# Substitutions in a minibinder against a Catenovulum HTH protein

The target is an HTH cro/C1-type domain-containing protein from Catenovulum, or possibly a single domain of it. The binding site lies mainly along its N-terminal helices and their adjoining loops, with part of a later helix alongside. The binder is a helical protein of 94 residues.

Target sequence: MPNDKYQKDIKKLITNTLDITPKQLNSLVELITLTNQFIHDDKDLNRDLSLLEDLSELDVQDNACMAYCLDKLIDKIEKYESTKNLTPNQKLVILMKQTKTKQKELSHIVPQSIISELVNGKRQLTIRHIKEFAQYFKVDPSFFINT

Starting binder: SLTEEEKEEFRKLLKELFEELEGYKLEKHEIIAAALLTLVYYGDVRFGPNAPIDEDAKEVLYETVYEQGKKQGISQEELDEIVEELKERIKKIQ

Here is the predicted structure of the unmutated complex.
Amino acid sequence: MPNDKYQKDIKKLITNTLDITPKQLNSLVELITLTNQFIHDDKDLNRDLSLLEDLSELDVQDNACMAYCLDKLIDKIEKYESTKNLTPNQKLVILMKQTKTKQKELSHIVPQSIISELVNGKRQLTIRHIKEFAQYFKVDPSFFINT
Amino acid sequence: SLTEEEKEEFRKLLKELFEELEGYKLEKHEIIAAALLTLVYYGDVRFGPNAPIDEDAKEVLYETVYEQGKKQGISQEELDEIVEELKERIKKIQ
């Protein structure tokens, strides 16, 4: 398991949740749900941009759970917008950079010579590649498909 | 998926949080909010904020809610409602 900070952060989030009234807690369950939903396309993006506008009007600085939800929403939107116009090959490169994954570490999926061609854009990702890379990098396969 | 070690670590995390909160008389929506928040935060730290919710983590979550809820005297009927709501919320997240 990760370190003691990880446990303390979760404990703080939970205890701040308990300081909220029961009616607000029902709304909080919905907020946690909405802010953690995956953005598949621009329709989802527009939904989340509207939610961000609503949340930005609130003073959330004193509630760790609401601050987490706001941060989660912002990160999700920024990730989607920064990658939505990239080719599948460029998205693979982004994931490798973010996770510091070397081409050799992907050789169990495809030979390294093929990884090199995928990274350089000389070969298109197949459906099999998308499924395998999505599993390895722990992302939804739609991350690669929506350009 | 989680290794057996990762499953035990997540189970221990959930158990410790439920034990810390045992002094409260937890209502259904409090349990749902805490469980859902713990699951998504665990996933963010372990797999990153854009990763799908892990199937093993979901199973550990449901098992632990039942186990700790029964220990705290929550009825089986109420625990079933809590877990069904959690499943619905997690489905929306994915």

All structures and binding outcomes here are computed, with none measured. Each step substitutes binder residues in the parent sequence, the best design so far, and is compared with that parent.

## 1. Positions 9 and 36

With E to R at position 9 and L to R at position 36, the binder is predicted to bind much more loosely. The variant has no reliable placement. In the parent, binder E9 only grazes target P2, while binder L36 rests on target I32, a hydrophobic neighbor that may suit a charge poorly. The parent is kept.

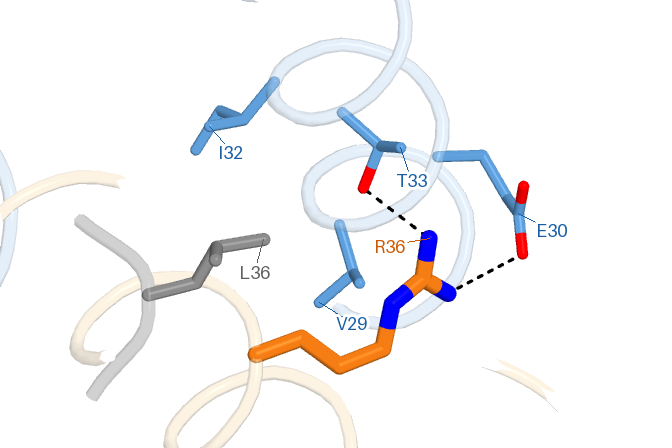
L to R at binder position 36 near target V29, E30, I32 and T33, with the old side chain gray, the new orange and the target blue. Only one of the repeated predictions is pictured each time, with dashes for its possible hydrogen bonds; only those that persist from model to model count as bonds in the text.

## 2. Positions 52 and 92

Combining P to D at position 52 with K to Y at position 92 leaves the predicted interaction about the same. Binder D52 gives up the proline's contact with target K138. Binder Y92 lies against target Q37, replacing packing on T33 and a backbone hydrogen bond to Q37. These contacts appear replaceable, and the parent stays.

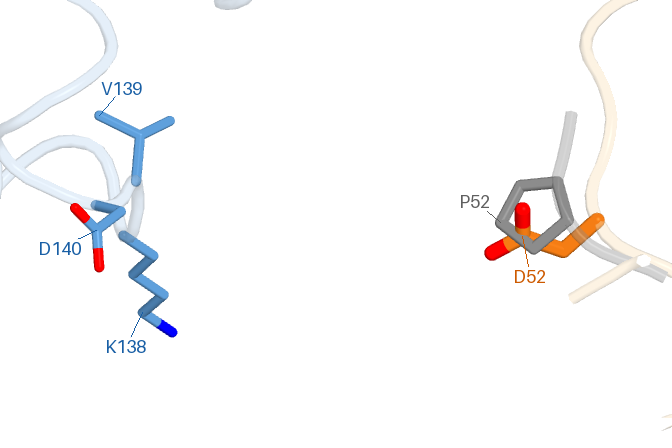
P to D at binder position 52, with target K138, V139 and D140.

## 3. Positions 10 and 33

In the variant with F to L at position 10 and A to Q at position 33, predicted binding is weaker. Neither residue at 10 contacts the target consistently. Binder Q33 reaches target V29, which alanine only brushed. A polar amide may fit poorly there, or the smaller L10 may disturb the binder's fold. Both are dropped.

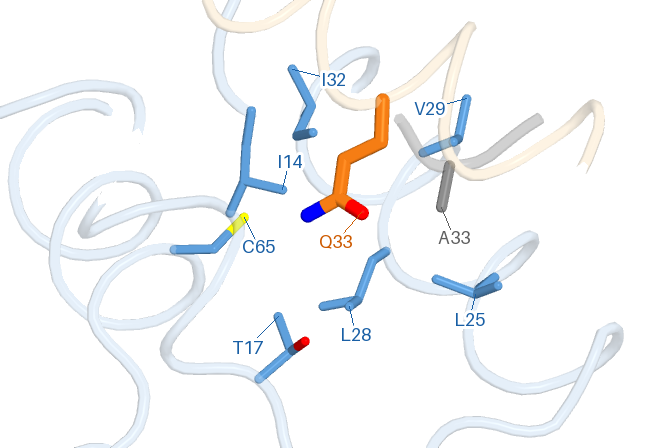
A to Q at binder position 33, with target residues including T17, V29 and I32.

## 4. Positions 40 and 45

When V to N at position 40 and V to A at position 45 are applied, binding should strengthen. Binder V40 lay against target N36 and Y68; N40 instead hydrogen-bonds to N36, a plausible benefit of pairing amides. Binder A45 still touches target Y6, and binder F47 gains target Q98 and T99. Both substitutions enter the parent sequence.

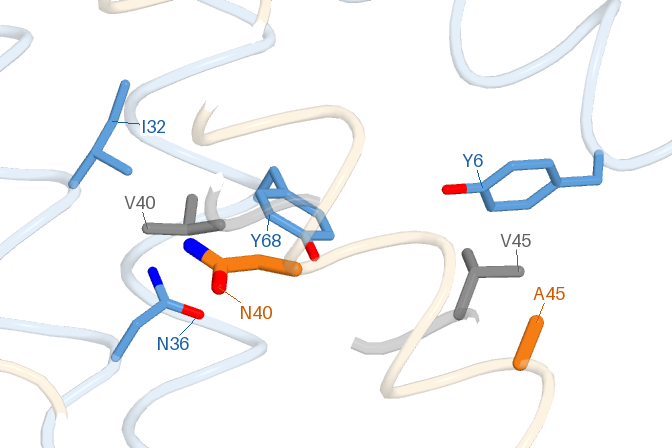
V to N at binder position 40 and V to A at 45, with target Y6, I32, N36 and Y68.

## 5. Position 42

With Y to R at position 42, predicted binding becomes far looser. Binder Y42 packs against target Y6 in the parent, whereas the variant finds no dependable binding arrangement. A flexible, charged side chain apparently cannot replace this ring, so tyrosine remains.

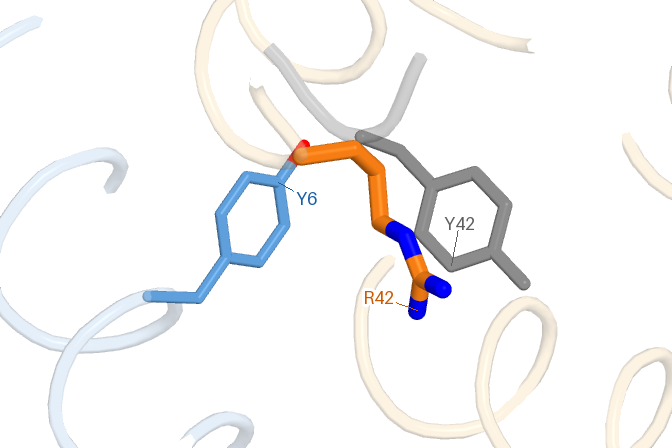
Y to R at binder position 42 beside target Y6, with the variant superimposed on the parent's pose.

## 6. Position 45

Substituting A to L at position 45 has little effect on the modelled interaction. Both side chains touch target Y6, suggesting that this contact tolerates extra bulk without profiting from it. Alanine is retained.

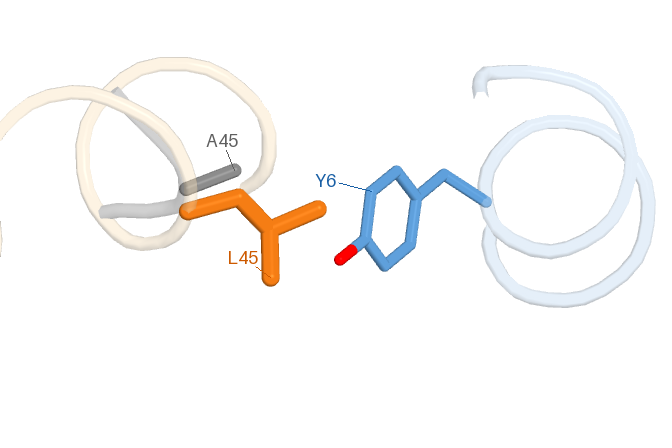
A to L at binder position 45, beside target Y6.

## 7. Positions 41 and 50

In the variant with Y to V at position 41 and N to V at position 50, computed binding is much weaker. Binder V41 keeps target I10 and Y68 but loses Y6 and D9, including the hydrogen bond to D9. In the binder's loop, V50 loses target F38 and a hydrogen bond to the I39 backbone. Either loss could matter, and neither substitution is kept.

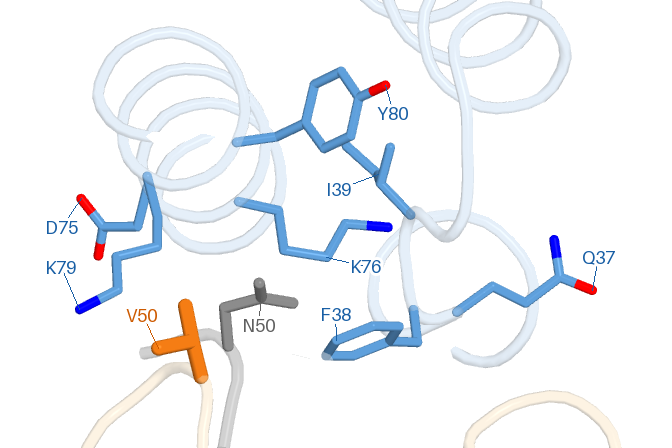
N to V at binder position 50, with target residues including F38, I39, K76 and K79.

## 8. Positions 38 and 42

When T to H at position 38 and Y to V at position 42 are applied, binding should weaken. Binder H38 loses threonine's faint contact with target Y6 and I10, and V42 scarcely reaches Y6. This fits a role for the ring at 42, although histidine may contribute. The parent stands.

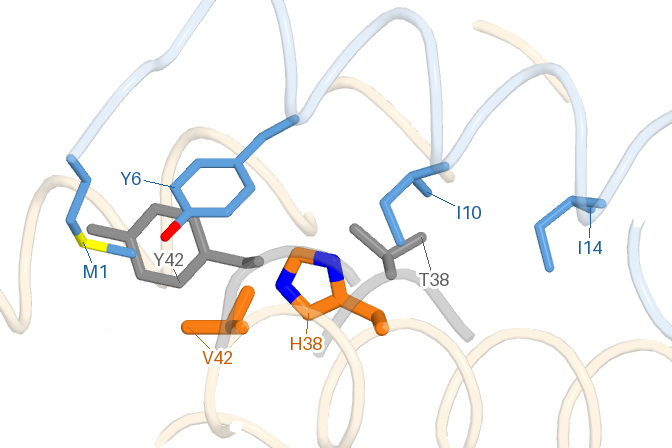
T to H at binder position 38 and Y to V at 42, with target M1, Y6, I10 and I14.

## 9. Positions 45 and 89

With A to V at position 45 and R to Y at position 89, the binder is predicted to bind more tightly. The restored V45 touches target Y6 and adds a backbone hydrogen bond to target K100. Binder Y89, in helix 4, exchanges a salt bridge to target E30 and a hydrogen bond to T33 for packing on L25 and a hydrogen bond to N26, while keeping V29. A ring with a polar tip plausibly suits this mixed surface, but its effect is not isolated. Both are carried forward.

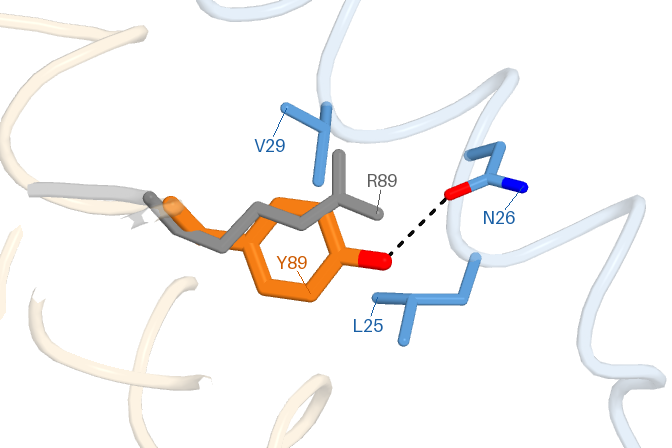
R to Y at binder position 89 with target L25, N26 and V29, the old binder superimposed on the new pose.

## 10. Position 41

Substituting Y to W at position 41 leaves the predicted interaction essentially unchanged. Binder W41 keeps target I10 and Y68 and adds a backbone hydrogen bond with Y68, but loses Y6, D9 and L13. Another large aromatic seems sufficient, even without the hydrogen bond to D9. Tyrosine stays.

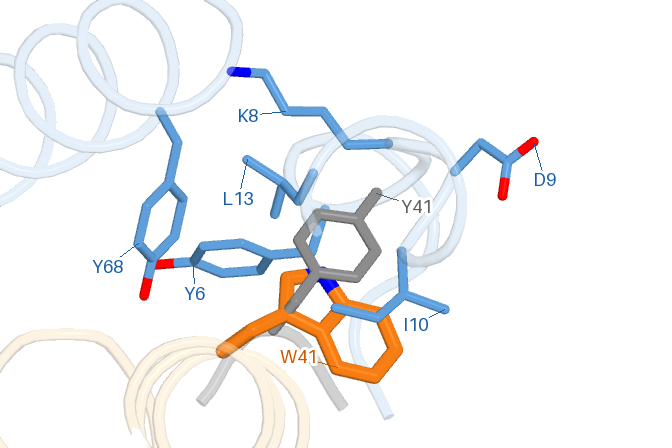
Y to W at binder position 41, with target residues including D9, I10 and Y68.

## 11. Positions 33 and 34

In the variant with A to Q at position 33 and A to N at position 34, modelled binding is weaker. Binder Q33 hydrogen-bonds to target T17 and reaches L25, L28 and V29, while N34 keeps target I14. The binder shifts, and its H29 loses target I20 and T21. Burying amides among hydrophobic residues may cost more than the added contacts return. Neither is retained.

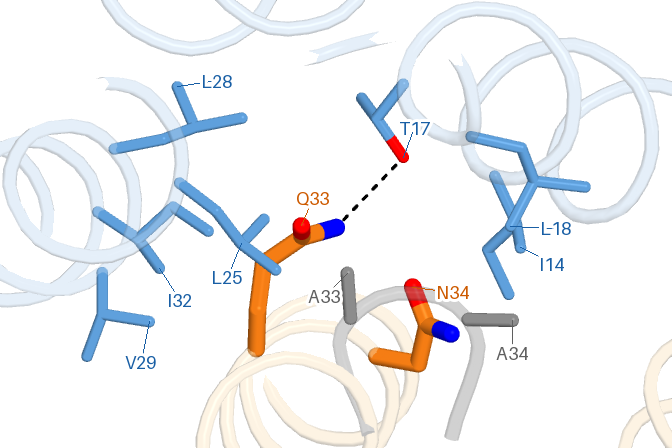
A to Q at binder position 33 and A to N at 34, with target residues including I14, T17, L25 and L28.

## 12. Positions 30 and 44

When E to K at position 30 and D to E at position 44 are applied, binding should weaken sharply. Binder K30 removes a like-charge pairing with target D19 and moves its hydrogen bond from the D19 backbone to that of L18. Binder E44 keeps the salt bridge to target K72 but loses Y68, as do binder N40 and Y41. Losing Y68 may outweigh any electrostatic relief, and the parent is kept.

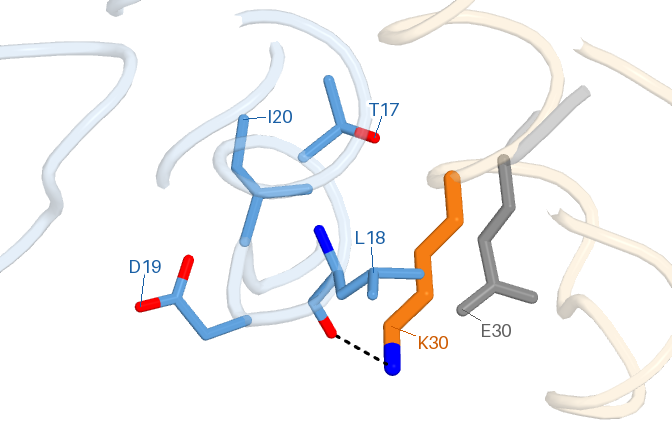
E to K at binder position 30, with target T17, L18, D19 and I20.

## 13. Positions 38 and 41

With T to W at position 38 and Y to M at position 41, predicted binding is much looser. Binder W38 extends from target I10 to I14, while M41 loses target Y6 and D9. Binder L13 and L21 also lose contacts, so crowding at 38 is as plausible a cause as the missing ring at 41. Both are discarded.

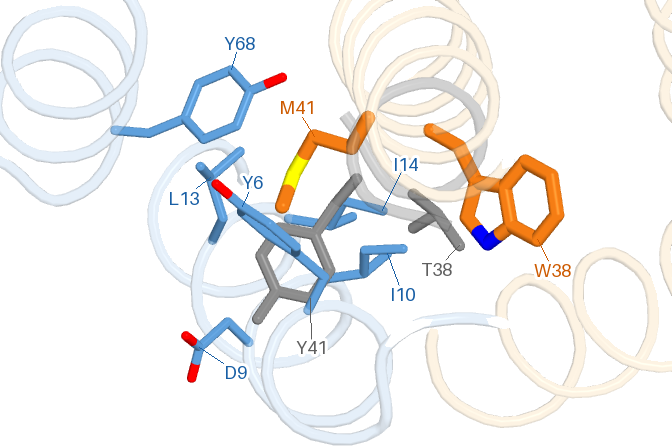
T to W at binder position 38 and Y to M at 41, with target residues including Y6, D9, I10 and I14.

## 14. Positions 37 and 51

Combining L to F at position 37 with A to E at position 51 greatly weakens the predicted interaction. Binder F37 keeps target C65 but trades T17 and L28 for L13 and Y68, and the salt bridge from binder E20 to target K11 disappears. Position 51 hardly meets the target in either form, so a poorly fitting ring at 37 is the likelier cause. The parent remains.

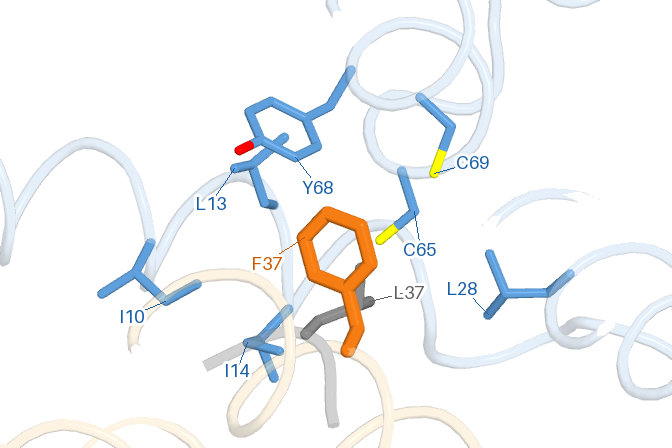
L to F at binder position 37, with target residues including L13, L28, C65 and Y68.

## 15. Position 33

In the variant with A to I at position 33, predicted binding is stronger. Alanine contacted only target T17, whereas isoleucine reaches I20, L25 and L28. It probably fills hydrophobic space without the cost of burying glutamine's amide. The gain comes despite binder Y41 losing its hydrogen bond to target D9. I33 joins the parent sequence.

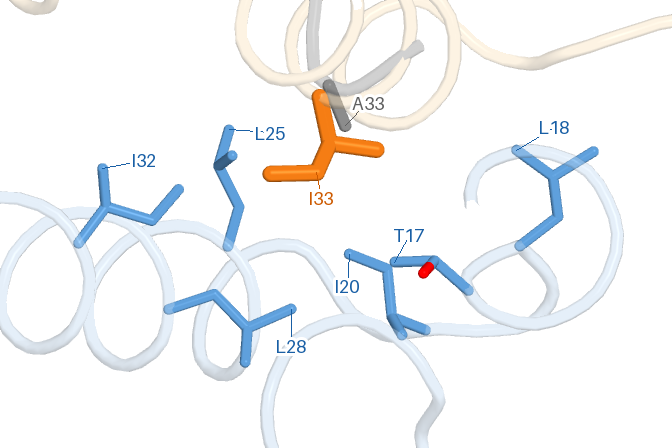
A to I at binder position 33, with target residues including T17, I20, L25 and L28.

## 16. Positions 13 and 37

When L to S at position 13 and L to Q at position 37 are applied, binding should weaken greatly. No credible placement emerges. In the parent, binder L13 covers target Y6, and binder L37 sits among target L13, I14, T17, C65 and Y68. Polar replacements presumably undermine this greasy packing, so both leucines stay.

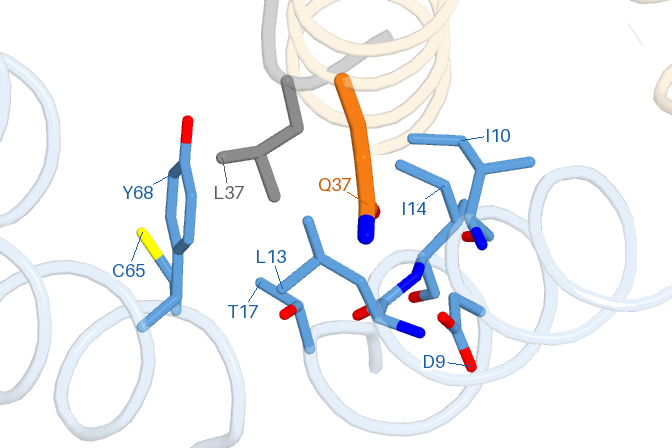
L to Q at binder position 37 near target L13, I14, C65 and Y68, with the variant superimposed on the parent's pose.

## 17. Position 50

With N to V at position 50, the binder is expected to bind about as before. Binder V50 keeps target F38 and adds N36. This tolerance points to position 41 as the main problem in step 7, although the parent has since changed. Asparagine is retained.

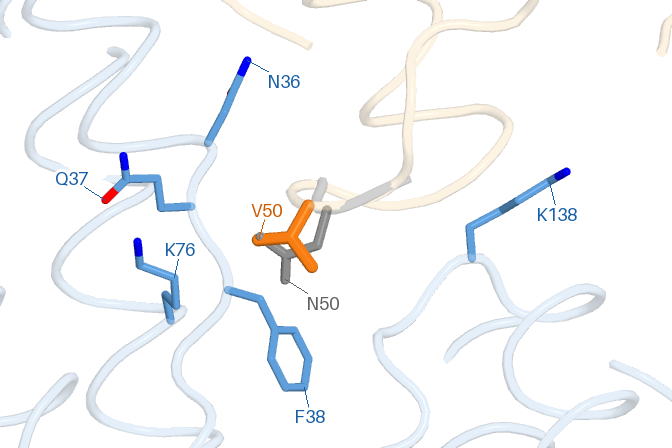
N to V at binder position 50, with target residues including N36 and F38.

## The resulting design

The best design comes from step 15 and differs from the start by V to N at position 40, R to Y at position 89 and A to I at position 33. It is predicted to bind far better than the starting binder, with a confidently modelled interface.

Final binder: SLTEEEKEEFRKLLKELFEELEGYKLEKHEIIIAALLTLNYYGDVRFGPNAPIDEDAKEVLYETVYEQGKKQGISQEELDEIVEELKEYIKKIQ

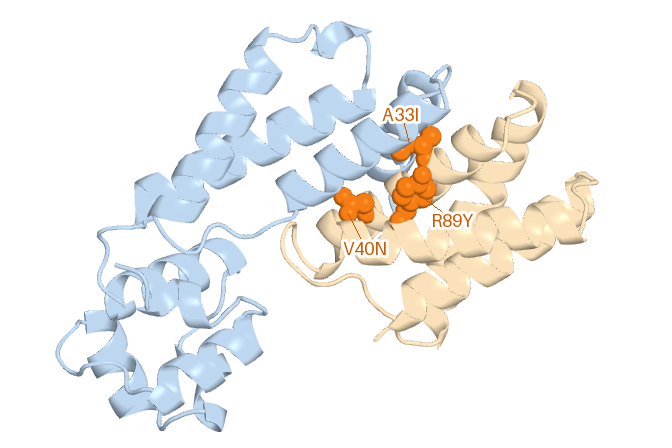
The final complex, with the target pale blue, the binder pale orange and side chains that differ from the start as orange spheres.

## What the predictions favor

Binder helix 2 carries most of the interface. The predictions favor isoleucine at 33 against target I20, L25 and L28, leucine at 37 beside target L13, I14 and C65, a large aromatic at 41 against target I10 and Y68, and tyrosine at 42. Paired substitutions give less direct support to N40 for hydrogen bonding with target N36, D44 for engaging target Y68 and K72, and Y89 beside target L25, N26 and V29. Binder positions 45 and 50 tolerate the alternatives tried.

The predictions argue against arginine at binder position 42. Less certainly, because other substitutions accompanied them, they disfavor polar or charged residues at 13, 33, 34, 36 and 37, bulky rings at 37 and 38, and loss of the aromatic at 41.